The target was a Streptococcus N-acetyltransferase: MSVVKIRSQEPSDGPALFQLYAQQGWDSFSQELLEQLLTASHWLMLEQEGQIIGSARYLTDGLRTVYLCELLVKAEYRRQGYGSQLMAELRRRYPGLRIDLISGADIFYDSLKMTRRGMGYRSKPEI

The starting antibody Fv, numbered sequentially along each chain, was: VH: QVQLVQSGAEVKKPGSSVKVSCKSSGGKFTNFIFSWVRQAPGQGLDWMGGINVRNGIRAYAQKFQGRVTISADIFSNTAYMELNSLTSEDTAVYFCARAYVFRDDGGMDVWGQGTTVTVSS VL: QSALTQPPAVSGTPGQRVTISCSGSDSKVEEMFINWYQQFPGTAPKLLIYSDDSRPSVVPDRFSGSKSGTSASLAISGLQSEDEAEYYCAATQNVFKPWVFGGGTQLTVL

A model of the two together, with the target as the first chain:
Amino acid sequence: MSVVKIRSQEPSDGPALFQLYAQQGWDSFSQELLEQLLTASHWLMLEQEGQIIGSARYLTDGLRTVYLCELLVKAEYRRQGYGSQLMAELRRRYPGLRIDLISGADIFYDSLKMTRRGMGYRSKPEI
Amino acid sequence: QVQLVQSGAEVKKPGSSVKVSCKSSGGKFTNFIFSWVRQAPGQGLDWMGGINVRNGIRAYAQKFQGRVTISADIFSNTAYMELNSLTSEDTAVYFCARAYVFRDDGGMDVWGQGTTVTVSS
Amino acid sequence: QSALTQPPAVSGTPGQRVTISCSGSDSKVEEMFINWYQQFPGTAPKLLIYSDDSRPSVVPDRFSGSKSGTSASLAISGLQSEDEAEYYCAATQNVFKPWVFGGGTQLTVL
């Protein structure tokens, strides 16, 4: 019986996090970028027996809004309620703030009774 | 080199004020929340307040609200605590401590050496 | 605001395991993160445990933390004479929120 824990990030999480993101096919996240984001964003790490099996990256002012940037569970661990556990932990940490996101999984967020607020827009970076 | 270095001991008269400094090194100054914690002789730790350096937002314990001002200077990497209207009950060691702003479940992992403030007539 | 209650004193002998309790005054403590700090006379506190049961790498693994409901515990196994110190629990909701400290527990090593 494996014990699952949700915790904030540690500096040593970079390599495992890179493997998790690469498995998802999110190739725009280099290991260097992820290691920088570990020191520039808030994170939840979903850990099983010392192995990172999921993560959430979020931004917040601590006053009004939590913005969920990515929510990720390893493919072999999906559909076991871990995404819901990550969202519940985020709610537990910030019960008075709204949580905003751009959905890639509408059914999942609908099941959490989150409200659709409108279309998301993204400006492409200038190079 | 990660450290918090506080200003030296102070002897004050009742009714005056004291301002204690806490110079931070190691890591980016704006990545921390600085707290002030005091300890009266023979007593426990008493959280006074803190400041989020990144956005300037301050929080104070109710016990000290109205008497304490906490601030930070990003040019000198220094946090400050000023306590007004001193009484003998304010005789204590005053500690600064910092927590990494991006870890919600972390602790105050770096502490200053403490500053003794003695209030006597 | 929630309060944290600790026994004022605990004692043990070298090699034994001791525990120090920390009890929250209400159910809000159940949702908070518990830290433990060690303080020797004349020195600053030192973080031993954060996030209920996590240990900084520099802290020996004979120190462990736990939390159940509104109660938390610090356990020290293989007790050593140098463990004689004051121990504080503390709680917060998240990094932006105030800290609440327990009253402290003096550990004496007999």

Nothing was measured experimentally; all structures and binding effects were computational predictions.

## Mutant 1

The predicted effect of heavy-chain V53A/A99M on binding, judged against the starting design, was an improvement. Neither position made steady contact with the target before or after, suggesting an indirect effect. Light-chain Q93 gained packing against target P95, light-chain F96 exchanged target H42 for D61, and heavy-chain V101 and F102 lost backbone hydrogen bonds. This mutant became the template, the best design so far and the basis for further mutation.

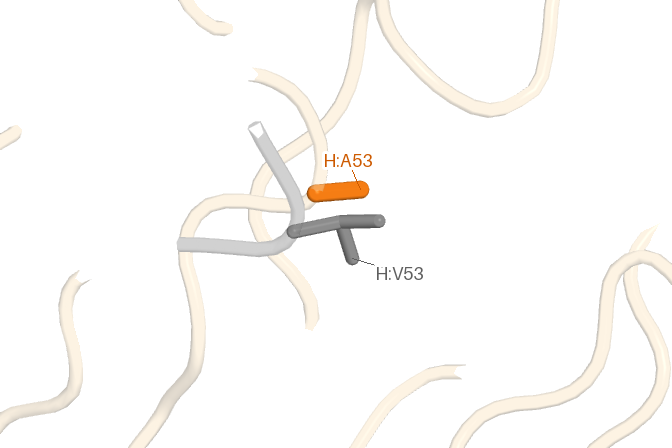
Heavy-chain V53A, with the old side chain gray and the new one orange; target residues, blue in close-ups, are too distant to appear. The close-ups each come from a single predicted structure, whose polar contacts are dashed; some don't hold up in repeat predictions, and the text doesn't count them.

## Mutant 2

With heavy-chain Y100N and light-chain E31N/K97S, the predicted grip on the target was tighter than before. Light-chain N31 kept the backbone hydrogen bond to target R92 and added packing against it. Heavy-chain N100 gave up the tyrosine's contacts with target T39, which were evidently dispensable, while light-chain position 97 remained out of contact. No single mutation could be credited, and all three entered the template.

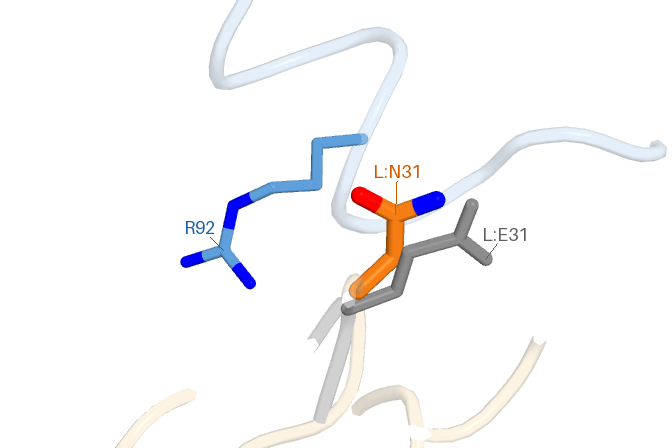
Light-chain E31N beside target R92.

## Mutant 3

Predicted binding by the mutant carrying heavy-chain D105E and light-chain F33W/N94F trailed far behind that of the template. No reliable complex could be modelled. In the template, heavy-chain D105 hydrogen-bonded to target S8 and formed a salt bridge with target R93, a residue also contacted by light-chain F33 and N94. Enlarging all three side chains may have crowded this arginine.

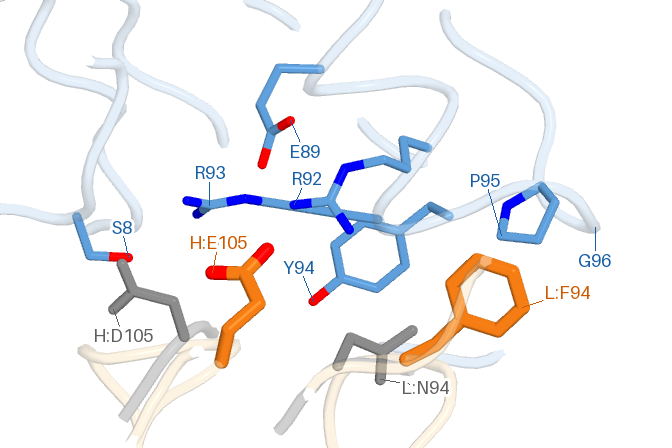
Heavy-chain D105E and light-chain N94F superimposed on the template's pose, near target S8, R92, R93 and Y94.

## Mutant 4

Compared with the template, heavy-chain R103K with light-chain F33W/F96V was predicted to bind far worse. Heavy-chain K103 preserved the salt bridge to target E10. Light-chain W33, however, lost packing against target R92, and light-chain V96 reached only G62, where phenylalanine had also covered target H42, T60 and Y94. Loss of that broad aromatic surface was a plausible cause.

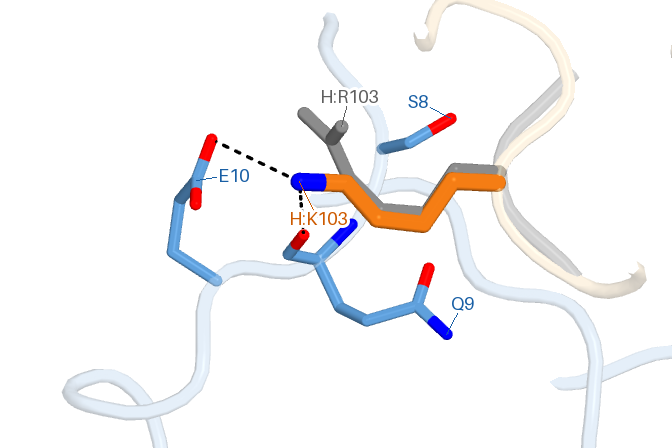
Heavy-chain R103K with target S8, Q9 and E10.

## Mutant 5

The computed effect of heavy-chain I57M/F102L with light-chain N31Y was a reduction in binding. Each replacement retained the old partners: heavy-chain M57 lay against target L63, heavy-chain L102 against target T39 through H42, and light-chain Y31 against target R92. The leucine even added a backbone hydrogen bond to target H42. Although light-chain F96 traded target H42 for D61, the contacts offered no clear explanation.

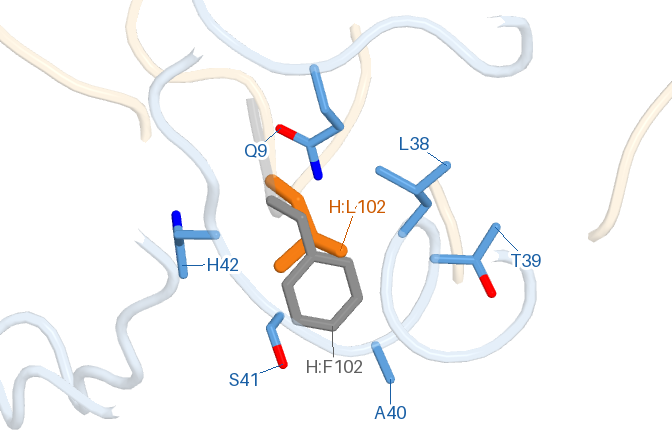
Heavy-chain F102L with target Q9 and L38 through H42.

## Mutant 6

The heavy-chain K28T/N100D mutant's modelled grip was about as tight as the template's. Neither position engaged the target steadily in either form. Removing a positive charge and adding a negative one thus appeared tolerable away from the contact surface, and the template was retained.

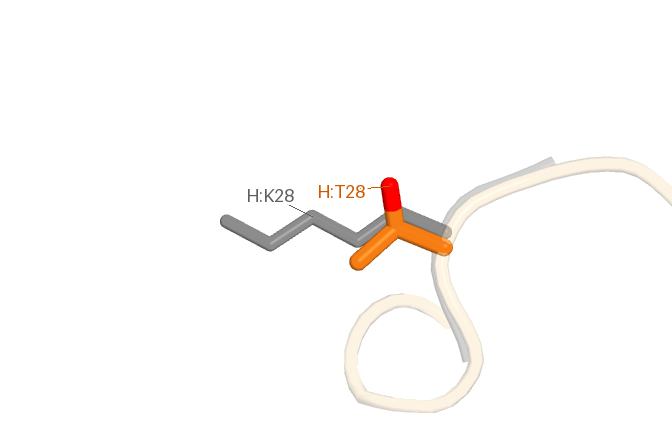
Heavy-chain K28T, with no target residue near enough to show.

## Mutant 7

Predicted binding by light-chain S54G/N94G/F96M fell far short of the template's. The glycines lost the hydrogen bonds to target K5 and the R93 backbone, along with packing against Y94, and methionine held none of the phenylalanine's contacts. Neighbouring light-chain Q93 also lost its bond to the target R92 backbone. Besides removing a side chain, glycine at light-chain position 94 may have loosened CDR-L3.

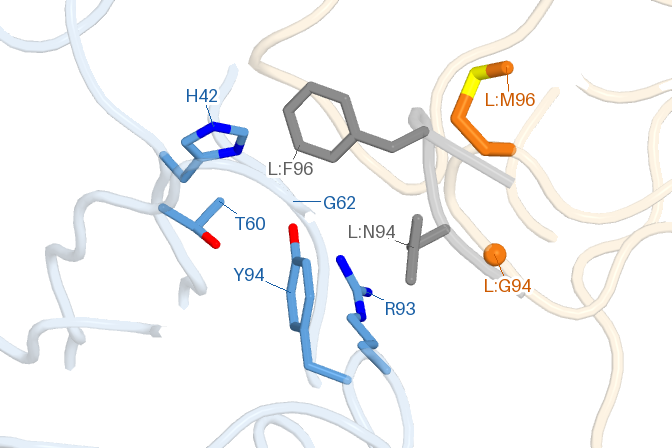
Light-chain N94G/F96M with target H42, T60, G62, R93 and Y94.

## Mutant 8

Set against the template, heavy-chain T30S with light-chain N31K/M32L was roughly equivalent in predicted binding. Light-chain K31 lost packing against target R92 but kept the backbone hydrogen bond, which requires no particular side chain. Light-chain position 32 still only grazed that arginine, and heavy-chain position 30 had no steady partner. The mutations were not retained.

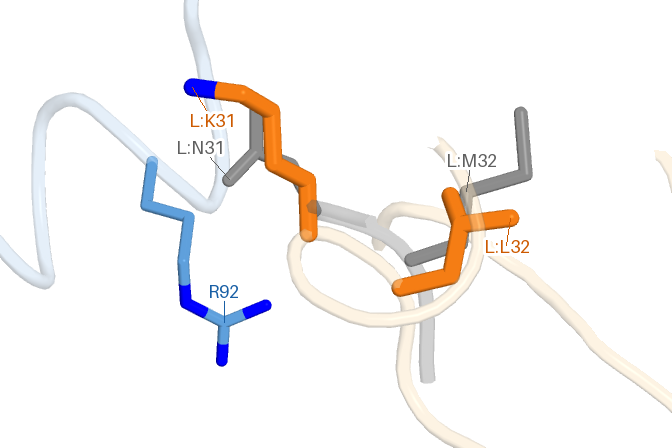
Light-chain N31K/M32L beside target R92.

## Mutant 9

The predicted effect of heavy-chain K28T with light-chain M32L on binding was neutral. The heavy-chain site stayed out of contact, and leucine, like the similarly hydrophobic methionine, merely brushed target R92. Both mutations had appeared in other neutral combinations, strengthening the inference that these sites were permissive. The template was unchanged.

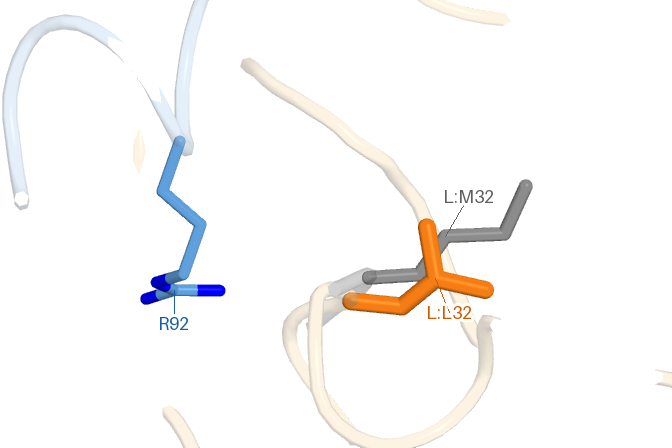
Light-chain M32L beside target R92.

## Mutant 10

With heavy-chain F102Y/R103F and light-chain D53N, the expected grip was looser than before. Heavy-chain Y102 still covered target T39 through H42. Heavy-chain F103 rested against target Q9, but its nonpolar ring could replace neither arginine's hydrogen bond to that residue's backbone nor its salt bridge with target E10. Light-chain N53 lost a marginal contact with target K5. The missing arginine interactions seemed the likeliest cause.

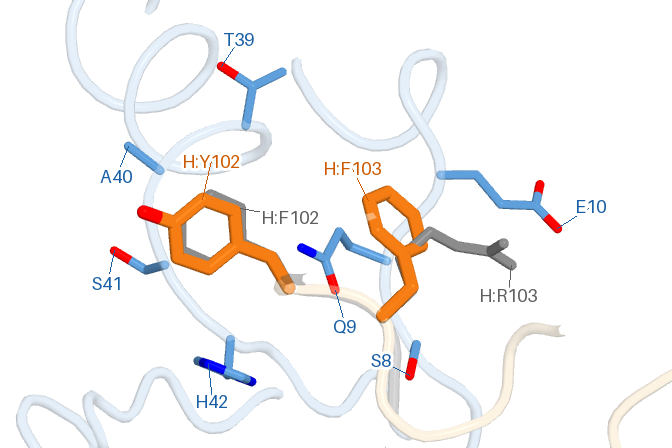
Heavy-chain F102Y/R103F with target S8 through E10 and T39 through H42.

## Mutant 11

Computed binding by heavy-chain D105E with light-chain N31W/F96Q lagged far behind the template's, and the antibody could not be placed with confidence. Glutamate kept the charge of heavy-chain D105, but its extra methylene may have spoiled the fit to target S8 and R93. Equally, polar glutamine may have been a poor substitute for the light-chain F96 ring, or tryptophan too bulky beside target R92.

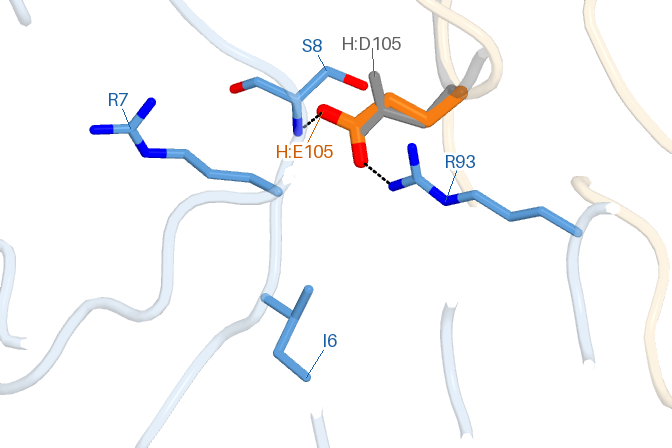
Heavy-chain D105E with target I6, R7, S8 and R93.

## Mutant 12

Relative to the template, heavy-chain T30S with light-chain T92Y/P98N was predicted to bind better. None of these positions contacted the target steadily before or after, although light-chain F96 exchanged target H42 for D61. The light-chain mutations flanked the contacting residues of CDR-L3, and replacing a constrained proline might have let that loop settle differently, but the contacts alone did not explain the gain. This mutant became the template.

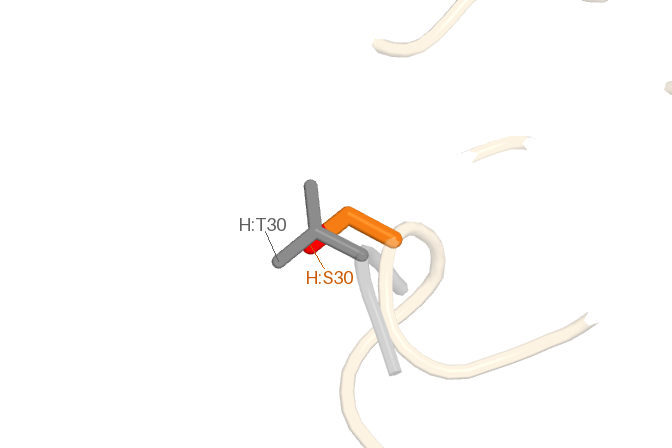
Heavy-chain T30S, with no target residue within drawing range.

## Mutant 13

The predicted effect of heavy-chain I57M/D104I with light-chain N94I was a large reduction in binding, and no dependable structure emerged. In the template, heavy-chain D104 hydrogen-bonded to target Y58 and Y94, and light-chain N94 to the target R93 backbone. Isoleucine side chains cannot form such bonds and probably suited this polar patch poorly. Heavy-chain M57 had preserved contact with target L63 in mutant 5, but could not be cleared.

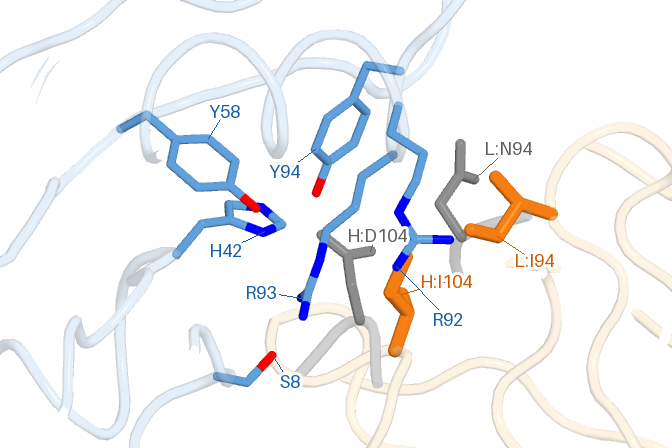
Heavy-chain D104I and light-chain N94I near target Y58, R93 and Y94.

## Mutant 14

With heavy-chain D104N/D105N and light-chain D53N, the computed grip was far looser than before, and the binding geometry was uncertain. Each mutation removed a negative charge while nearly preserving shape. The template had salt bridges from heavy-chain D105 to target R93 and from light-chain D53 to target K5, so charge probably mattered. Asparagine also replaces an acceptor oxygen with a donor group, which may have disturbed the hydrogen bonds of heavy-chain D104.

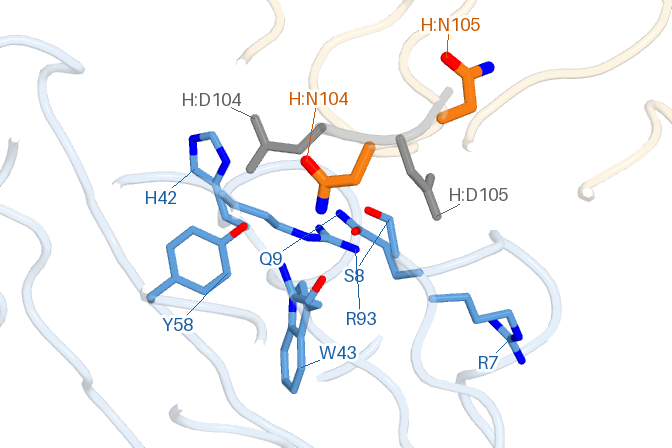
Heavy-chain D104N/D105N superimposed on the template's pose, near target S8, H42, Y58 and R93.

## Mutant 15

Predicted binding by heavy-chain D105G with light-chain S54A/F96M was far below the template's. Without a trustworthy model, only the old contacts could guide interpretation. Glycine removed the carboxylate that had paired with target R93, alanine the hydroxyl suited to bonding target K5, and methionine the ring that had covered target T60 through G62 and Y94. Any of these losses could have contributed.

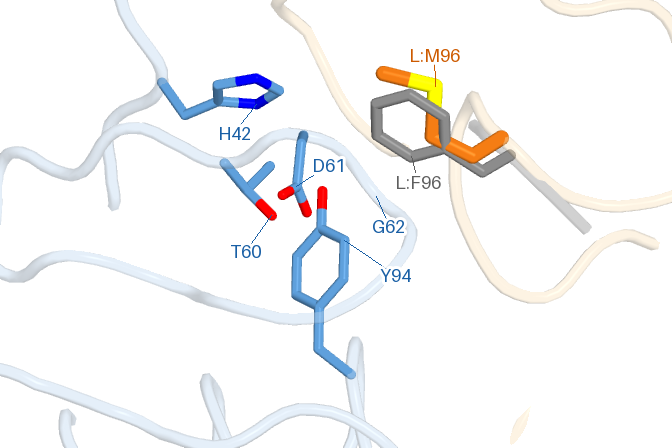
Light-chain F96M with target H42, T60, D61, G62 and Y94.

## Mutant 16

Against the template, heavy-chain N100F with light-chain N31Y/M32L was computed to bind far worse. Heavy-chain F100 gained packing against target T39, and the light-chain contacts with target R92 persisted. Elsewhere, heavy-chain F102 and R103 gained contacts, while heavy-chain D105 lost a backbone hydrogen bond to target S8. These shifts did not readily explain so large a decline; added contacts were no guarantee of improvement.

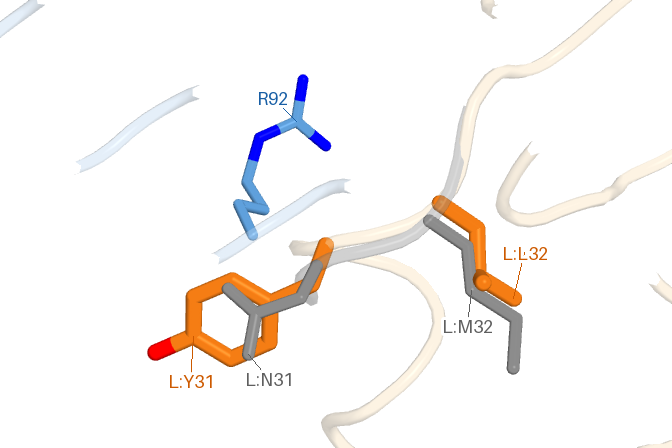
Light-chain N31Y/M32L beside target R92.

## Mutant 17

The modelled effect of heavy-chain S30T with light-chain N31K/W99I was a reduction in binding. Light-chain K31 kept the contacts with target R92, the other sites had no steady partners, and light-chain F96 shifted from target D61 to H42. Light-chain W99 may have supported CDR-L3 from within the antibody, although no mutant tested it alone.

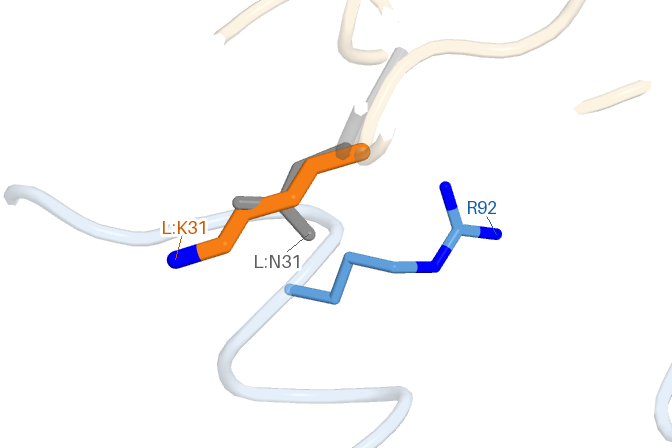
Light-chain N31K beside target R92.

## The resulting design

Mutant 12 was the best overall, with a confidently modelled interface and far better predicted binding than the starting design. It carried heavy-chain T30S/V53A/A99M/Y100N and light-chain E31N/T92Y/K97S/P98N.

Its sequence was: VH: QVQLVQSGAEVKKPGSSVKVSCKSSGGKFSNFIFSWVRQAPGQGLDWMGGINARNGIRAYAQKFQGRVTISADIFSNTAYMELNSLTSEDTAVYFCARMNVFRDDGGMDVWGQGTTVTVSS VL: QSALTQPPAVSGTPGQRVTISCSGSDSKVENMFINWYQQFPGTAPKLLIYSDDSRPSVVPDRFSGSKSGTSASLAISGLQSEDEAEYYCAAYQNVFSNWVFGGGTQLTVL

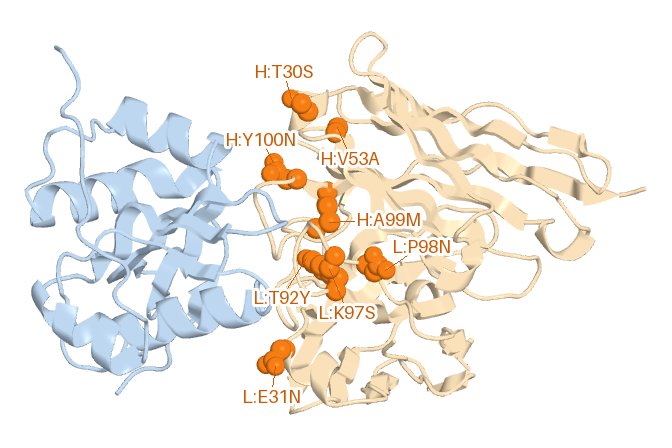
The final complex, with the target pale blue, the antibody pale orange and side chains that differ from the start shown as orange spheres.

The predictions favored preserving the central contacts and varying their surroundings: of the retained mutations, only light-chain E31N ended in steady contact with the target. Because mutations always came in groups, individual preferences remained inferences.

In the heavy chain, the favored pattern was a hydrophobic I57 against target L63, an aromatic F102 against target T39 through H42, and a positive residue at 103 for target E10. Short acidic side chains at 104 and 105 served target Y58, Y94, S8 and R93.

In the light chain, it was phenylalanine at 33 against target R93 and at 96 against target T60 through G62 and Y94, with the polar N31, Q93 and N94 bonding to target R92 and R93. A hydroxyl-bearing Y50 met target E10, while an acidic D53 and a small polar S54 met target K5.

The predictions disfavored combinations that lengthened, neutralized or removed the side chain of heavy-chain D105, put nonpolar residues at heavy-chain 103 or 104 or light-chain 94, replaced light-chain F96, or introduced larger aromatic rings at light-chain 31 or 33.